# A minibinder for a Helicobacter thioesterase

The target is a putative 4-hydroxybenzoyl-CoA thioesterase from Helicobacter. Its binding site consists of an exposed β-strand edge, the helix beside it and the loops at either end. The binder is a 68-residue miniprotein. All structures and binding verdicts here come from computation, not from experiment.

Target sequence: MQMRIYYEDTDSGGIVYHGNYLKFCERARSALFFEKNLSPQGEDGGFVVHSLNARYHAALHLGDKIEVELELLETTKSSLTVAHRIYKIYEMQSHSTCRQEVFFMEAKLVYTQRGRAHRIPQDFLEVISWGARKTDQG

Starting binder sequence: GFPEFEVSFNKDDLEKLPKKKYSPEEIIILLFILEHQIRLMEENGDDEEEFEQYKKVLEYFYEKVLRQ

Predicted structure:
Amino acid sequence: MQMRIYYEDTDSGGIVYHGNYLKFCERARSALFFEKNLSPQGEDGGFVVHSLNARYHAALHLGDKIEVELELLETTKSSLTVAHRIYKIYEMQSHSTCRQEVFFMEAKLVYTQRGRAHRIPQDFLEVISWGARKTDQG
Amino acid sequence: GFPEFEVSFNKDDLEKLPKKKYSPEEIIILLFILEHQIRLMEENGDDEEEFEQYKKVLEYFYEKVLRQ
């Protein structure tokens, strides 16, 4: 999923707020559902973050373009582990195309319903499997 | 330059989060995670006890930011 960095994403100096890298990742995940005319929020349920590890490698600035790549690392009955990579693909300051990894996040998401872990709906699994590349297990 | 850094979160350690030291950047990221989780819990009709625990931890981090 590709996006442009706008004023709303940046501080007064035109630098992207660190929290917004997580928003870009969430948008990319949600977009997989919206492209299928589905919502990532189910009836009385949805995904919550169980755990995450994130690494920030470089800043993003106003006008940059990014691409968010998703990789499905693992599934269980109630959880997904997803690797998120954000690449800067256009640098506004230099007016140049590029491909620089600026952020990595591995997140474990648990599907919950009424506050408890619940089996991921089959159509949700199909959306994620279709839209995100899987780790080659064999 | 832009210094590289890492941040981690695990909901099983929620009660321990206020007891650790964090950089300003980590606090901002943790606030975002906590706010997002609370929003999902409100929408999903979640367990009241867990919801209140998240709210208490969120309020603690807001107080740290405001008292900067």
């Amino acid at each position: 999923m590709q996006m442009r960095i706008y004023y709303e994403d940046t501080d007064s100096g035109g630098i992207v707020y660190h929290g917004n890298y997580l928003k870009f990742c969430e948008r990319a995940r949600s977009a997989l559902f919206f492209e299928k005319n589905l919502s990532p929020q189910g009836e009385d349920g949805g995904f919550v973050v169980h755990s995450l590890n994130a690494r920030y490698h470089a800043a993003l600035h106003l006008g940059d373009k990014i691409e968010v790549e998703l990789e499905l690392l693992e599934t269980t009955k109630s959880s997904l582990t997803v690797a998120h990579r954000i690449y800067k693909i256009y640098e506004m300051q230099s007016h140049s195309t590029c491909r620089q990894e600026v952020f990595f996040m591995e997140a474990k998401l648990v599907y919950t319903q009424r506050g408890r872990a619940h089996r991921i709906p089959q159509d949700f699994l199909e959306v994620i499997s279709w839209g995100a590349r899987k780790t080659d297990q064999g | 330059g832009f210094p590289e850094f890492e941040v981690s979160f695990n909901k099983d350690d929620l009660e321990k989060l206020p007891k650790k030291k964090y950089s300003p950047e980590e606090i901002i990221i943790l606030l975002f995670i906590l706010e997002h989780q609370i929003r999902l819990m409100e929408e999903n009709g979640d367990d009241e006890e867990e919801f209140e625990q998240y709210k208490k931890v969120l309020e603690y981090f807001y107080e740290k930011v405001l008292r900067q």

The binder's strand pairs with the target's, with binder F5, V7, F9 and K11 making backbone hydrogen bonds to target Y56, A54, L52 and H50, respectively. Its second helix lies alongside, running from target H18 past L22 to V48. Each mutant is made from the working design, the best-scoring sequence so far, and compared with it.

## The paired strand and the helix beside it

The mutant E4->K/F5->L/F9->Y/D47->E scores far below the starting design. Before the changes, binder E4 hydrogen-bonds to target H57, F5 rests against target H18 and Y56, and F9 against target V49 and L52, while D47 is peripheral. A smaller side chain at 5 or a hydroxyl at 9 could spoil this packing, but the mutant cannot be placed reliably on the target, so the cause stays open.

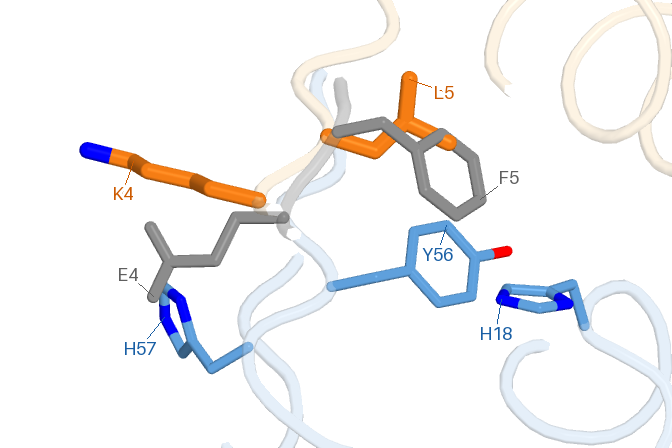
Binder F5->L and E4->K near target H18, Y56 and H57, with old side chains gray, new ones orange and target residues blue. Here and below, any dashes link polar atoms that lie close in one sampled model; only those that persist from model to model count as bonds in the text.

Predicted binding is also much weaker for F32->M/I33->T/E43->L/N44->D. Binder F32 and I33 originally cover target L22, with N44 against target G45 and E43 grazing target Q41. No dependable bound structure emerges. Trading an aromatic ring and an isoleucine for methionine and polar threonine may weaken the helix's hydrophobic face.

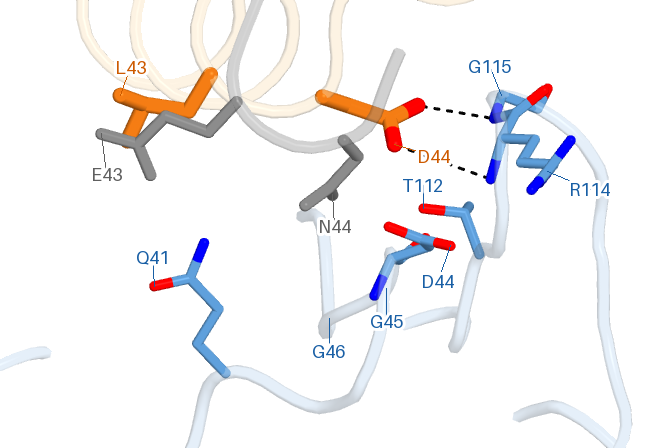
Binder N44->D and E43->L near target Q41, G45 and R114.

F2->L/Q37->M/L40->A/E43->Q is predicted to be strongly deleterious. Its binding geometry is uncertain, but it removes the F2 ring from target H18 and Y56 through A59, and shortens L40 beside target V48. Methionine also cannot replace the hydrogen bond from binder Q37 to the backbone of target V49. The starting sequence remains the working design.

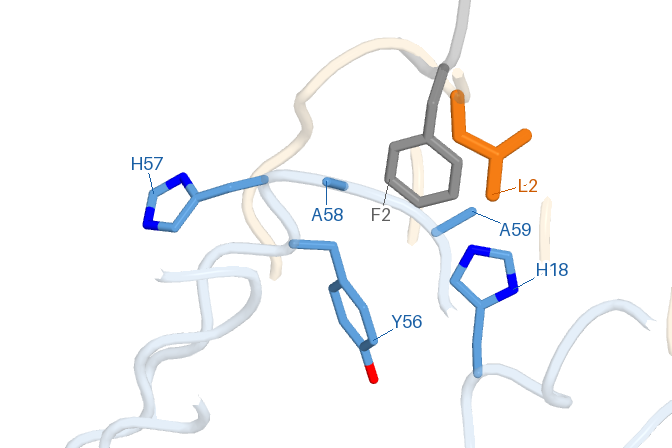
Binder F2->L near target H18, Y56, H57, A58 and A59.

## Along the binder's second helix

F32->Y/D46->N scores above the starting design, and both changes are carried forward. Binder Y32 keeps an aromatic ring against target L22 and K23, whereas N46 gives up the aspartate's hydrogen bond to the backbone of target G115. Tyrosine may suit a partly exposed position near a lysine, but the contacts do not explain the gain.

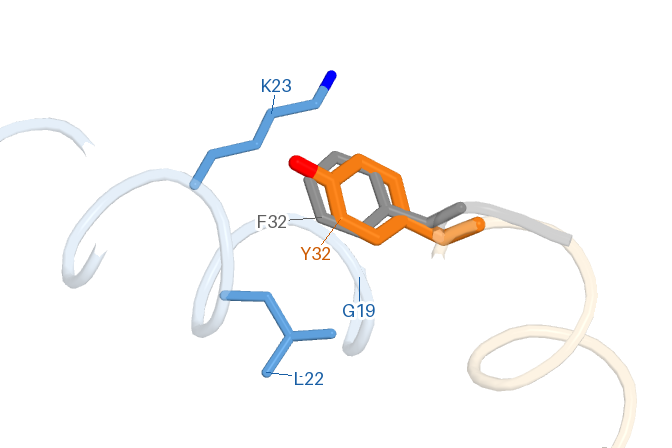
Binder F32->Y near target G19, L22 and K23.

The pair I29->A/L31->I is predicted to be neutral and is not kept. Alanine loses most of the packing of binder I29 against target H18 and Y56, and position 31 has no lasting contact either way. Adjustments elsewhere, including binder Y32 settling onto target G19, may compensate, although binder N44 loses a backbone hydrogen bond to target R114.

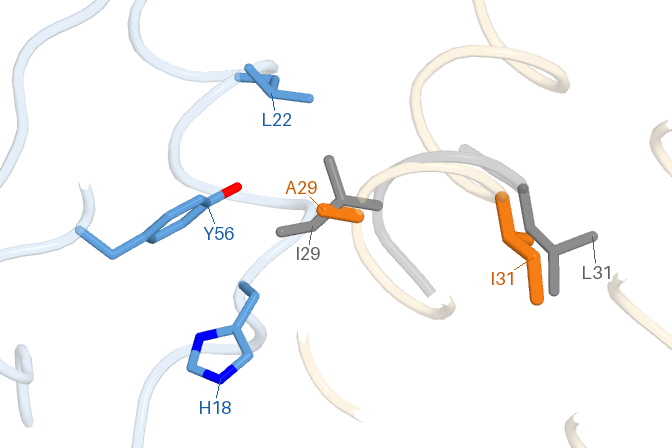
Binder I29->A and L31->I, shown with target H18, L22 and Y56.

With S8->K/I28->E/E43->K/N44->Y, predicted binding is stronger, and all four changes enter the working design. Binder I28 has no persistent partner, but E28 lies against target H18 and hydrogen-bonds to both its backbone and its side chain. Binder Y44 retains a hydrogen bond to target Q41 and adds packing there, though the backbone bond to target R114 goes. The lysines make the same contacts as their predecessors. A carboxylate is a good acceptor for backbone and histidine NH groups, so E28 is a plausible contributor, but this mutant does not isolate it.

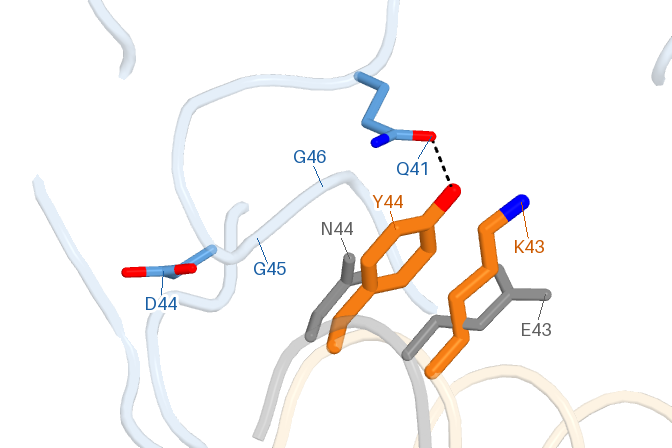
Binder N44->Y and E43->K near target Q41, D44, G45 and G46.

## Around the target's histidines

D12->P/E25->S scores below the working design. Proline removes the hydrogen bond from binder D12 to target H50, and neighboring N10 and K11 lose their packing on target S51 and H50. Binder S25 gains a hydrogen bond to target H18, but E28 loses its bond to that side chain. The new bond thus seems merely to replace an old one while the loop loosens.

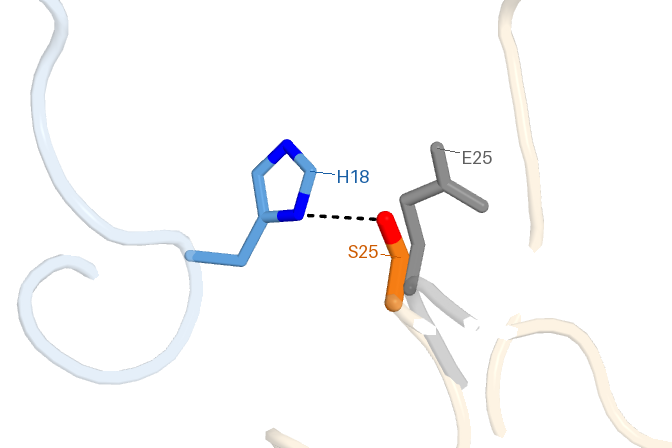
Binder E25->S beside target H18.

Predicted binding is essentially unchanged by E4->H/K8->R, which is not adopted. Binder H4 still touches and hydrogen-bonds to target H57, and R8 lies on target N53 as lysine does. Preserving these contacts apparently does not require a negative charge at position 4.

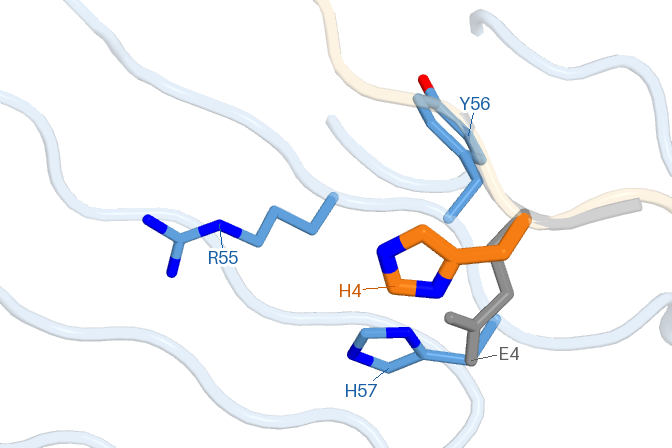
Binder E4->H near target R55, Y56 and H57.

E28->M/E50->K is predicted to be highly deleterious. Methionine loses every contact of binder E28 with target H18, while K50 loses only a glancing touch on target G115. The missing hydrogen bonds are the likelier cause, although the charge reversal at binder position 50 may also matter.

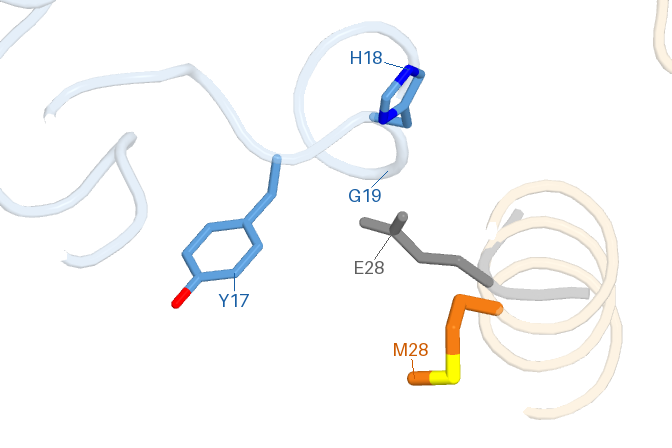
Binder E28->M near target Y17, H18 and G19.

## The flanking loops and the central patch

The mutant E4->T/D12->Y/H36->R/Y44->F scores far below the working design. It loses the side-chain hydrogen bonds from binder positions 4, 12 and 44 to target H57, H50 and Q41. In return, binder R36 forms a salt bridge with target E26, and F44 gains contact with target D44 and a backbone bond to target R114. The polar losses appear to outweigh these gains, though individual effects cannot be separated.

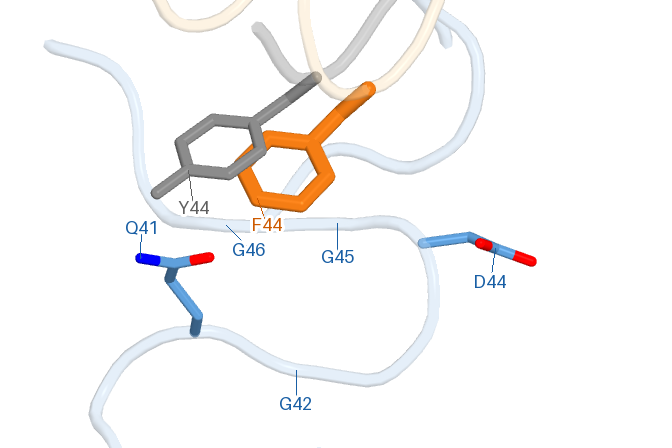
Binder Y44->F near target Q41, D44 and G45.

E4->D/I33->F scores about level with the working design and is set aside. Binder D4 preserves the hydrogen bond to target H57. The larger F33 keeps target L22 and L52 and also reaches V49, but binder F9 loses that same valine, suggesting that packing is redistributed with little net gain.

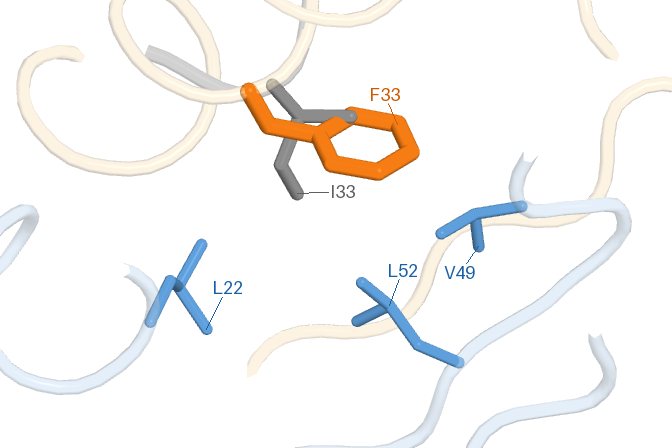
Binder I33->F near target L22, V49 and L52.

For F2->W/F9->L, predicted binding is much weaker. Binder W2 picks up target H18, Y21 and Y56 while leaving H57, and binder L9 keeps its backbone pairing but no longer reaches target V49. Binder E28 also loses its entire hold on target H18. The bulky indole may disturb that site, which would make its extra packing costly.

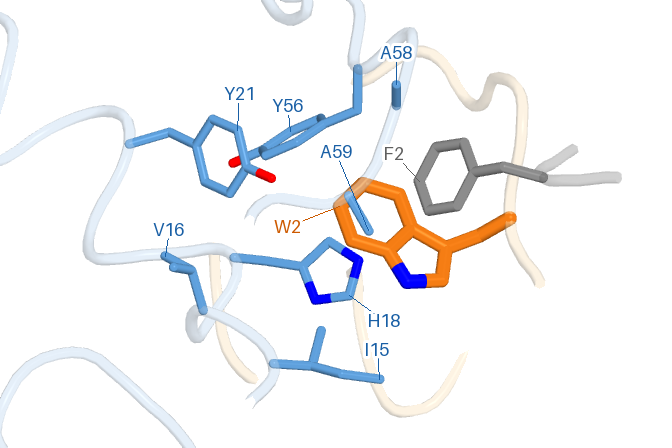
Binder F2->W near target H18, Y21, Y56, A58 and A59.

K11->R/D47->S is predicted to be neutral, so the working design stands. Binder R11 keeps both the packing and the backbone hydrogen bond with target H50, as expected of a conservative replacement. Serine at 47 sheds only a marginal contact with target G115.

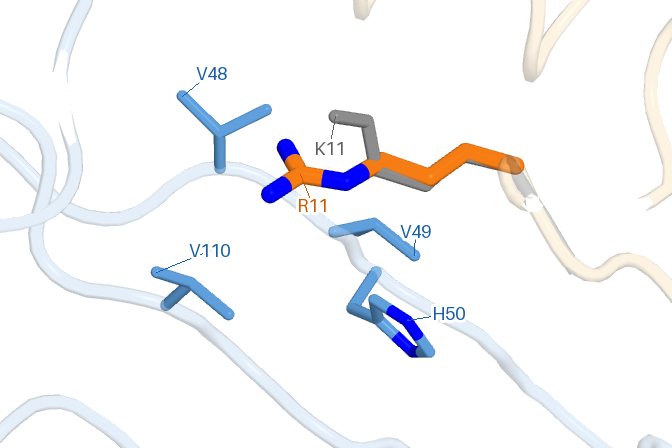
Binder K11->R near target V48, V49, H50 and V110.

Predicted binding is far weaker with K11->M/E25->F/L40->I/N46->Y. Each changed residue keeps its target partners, and the visible loss is indirect, as binder F9 slips off target V49. The contacts explain little here, since the same loss is tolerated in E4->D/I33->F.

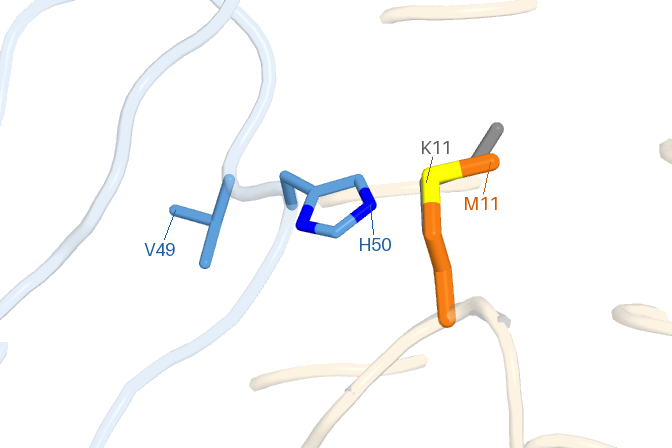
Binder K11->M near target V49 and H50.

## The target's helix and strand edge

K11->R/H36->R is predicted to be beneficial and becomes the working design. Binder H36 only brushes target E26, whereas the longer, positively charged arginine forms a salt bridge with it. Binder R11 keeps the existing contacts with target H50 and has already appeared in a neutral mutant, which points toward R36 as the likely source of the gain. The same bridge occurs in the low-scoring E4->T/D12->Y/H36->R/Y44->F, so it evidently cannot offset every accompanying change.

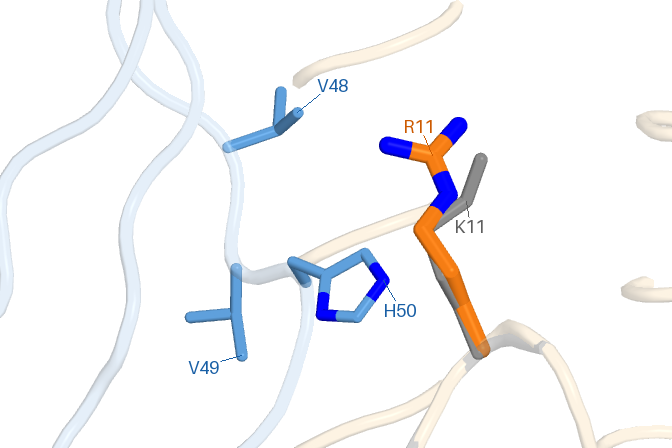
Binder K11->R beside target V48, V49 and H50.

E28->D/I29->Y/R36->N/L40->V scores far below this new working design. Aspartate, one methylene shorter than glutamate, loses the hydrogen bonds to target H18, and asparagine abandons the bridge to target E26. Binder Y29 shifts from target H18 and Y56 to L22, and binder Y32 leaves target G19. New contacts, including binder V40 on target V48, apparently do not repay these losses.

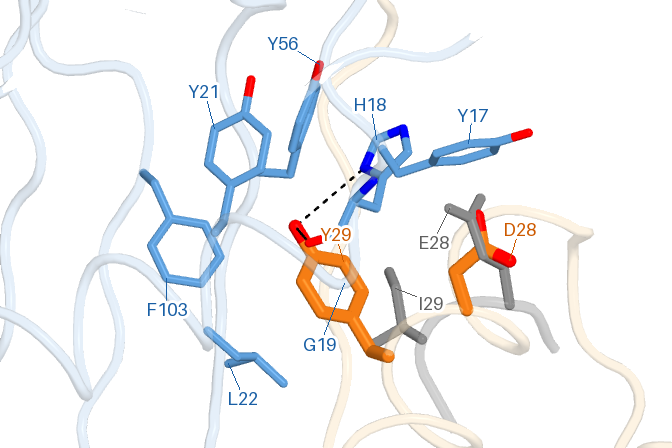
Binder I29->Y and E28->D near target H18, G19, L22 and Y56.

N10->D/Y62->K leaves predicted binding about the same and is not retained. Binder D10 rests on target S51 like the similarly shaped asparagine, and position 62, in the binder's third helix, has no sustained target contact with either side chain.

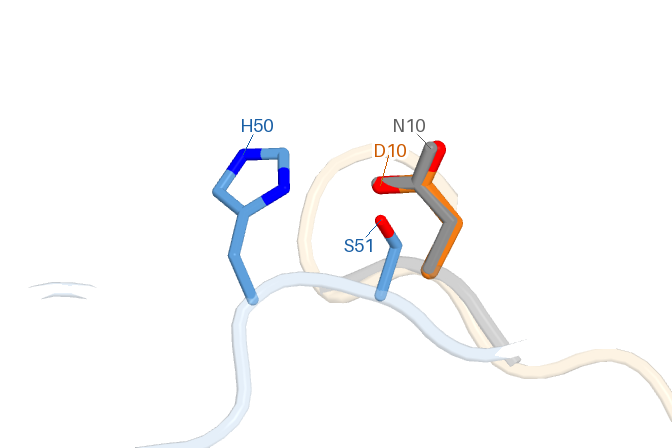
Binder N10->D near target H50 and S51.

The combination E4->R/E6->D/K8->P/N10->M is predicted to be severely deleterious. In the working design, binder E6 forms a salt bridge with target R55 and a hydrogen bond to target N53, while binder E4, K8 and N10 meet target H57, N53 and S51. The mutant has no trustworthy placement. Proline lacks a backbone NH and fits β-strands poorly, making it a reasonable suspect alongside the shorter acid at 6 and the reversed charge at 4.

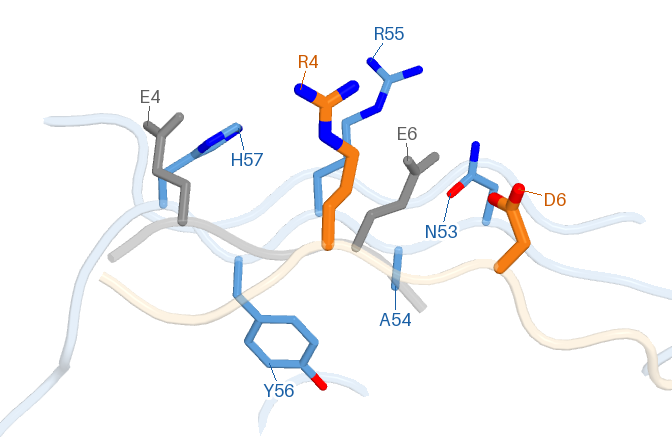
Binder E4->R and E6->D, laid onto the working design's pose, near target N53, R55 and H57.

Predicted binding is much weaker for F9->M/E28->D, and its bound arrangement is also unresolved. The changes remove the ring that covers target V49 and L52 and shorten the acid that reaches target H18. Every mutant replacing binder F9 or E28 scores far lower, which suggests that both matter, although neither is changed alone.

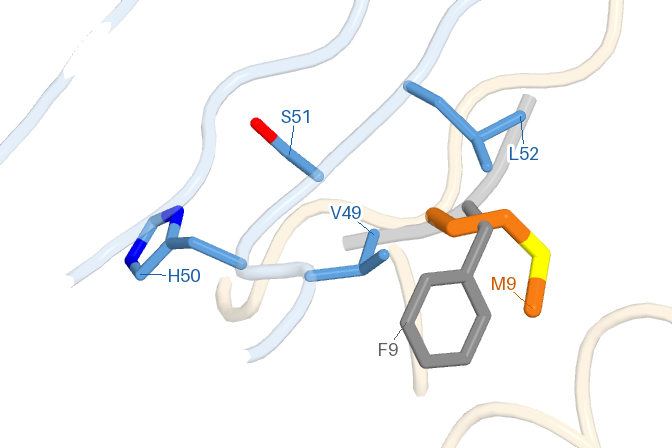
Binder F9->M near target V49, H50, S51 and L52.

## The whole interface

The best design overall carries S8->K/K11->R/I28->E/F32->Y/H36->R/E43->K/N44->Y/D46->N. It scores far above the starting design, and its interface is predicted with confidence.

Final binder sequence: GFPEFEVKFNRDDLEKLPKKKYSPEEIEILLYILERQIRLMEKYGNDEEEFEQYKKVLEYFYEKVLRQ

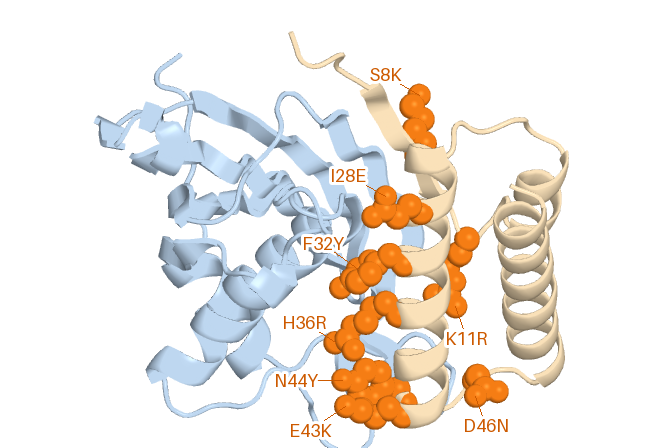
The final complex, with the target pale blue, the binder pale orange and side chains that differ from the start as orange spheres.

The predictions favor a binder strand that pairs with the target edge from H50 to Y56, supported by phenylalanines at binder positions 2, 5 and 9. Polar side chains line this strand: a hydrogen-bonding residue at 4 for target H57 (glutamate, aspartate or histidine), glutamate at 6 for target R55, and aspartate at 12 for target H50. Lysine and arginine both serve at 8 and 11.

On the binder's helix, they favor glutamate at 28, long enough to reach target H18, and arginine at 36 opposite target E26. Between these, tyrosine at 32 and isoleucine or phenylalanine at 33 cover target L22. Binder Q37 bonds to the backbone of target V49, and Y44 fits against target Q41, G45 and G46.

The predictions disfavor mutants that put proline in or just after the strand, replace binder F2 or F9, shorten or remove the acid at 28, or strip the hydrogen bonds to the target's histidines. Because these changes come in groups, each warning is an inference, but together they suggest that added bulk is a poor trade for well-placed polar contacts.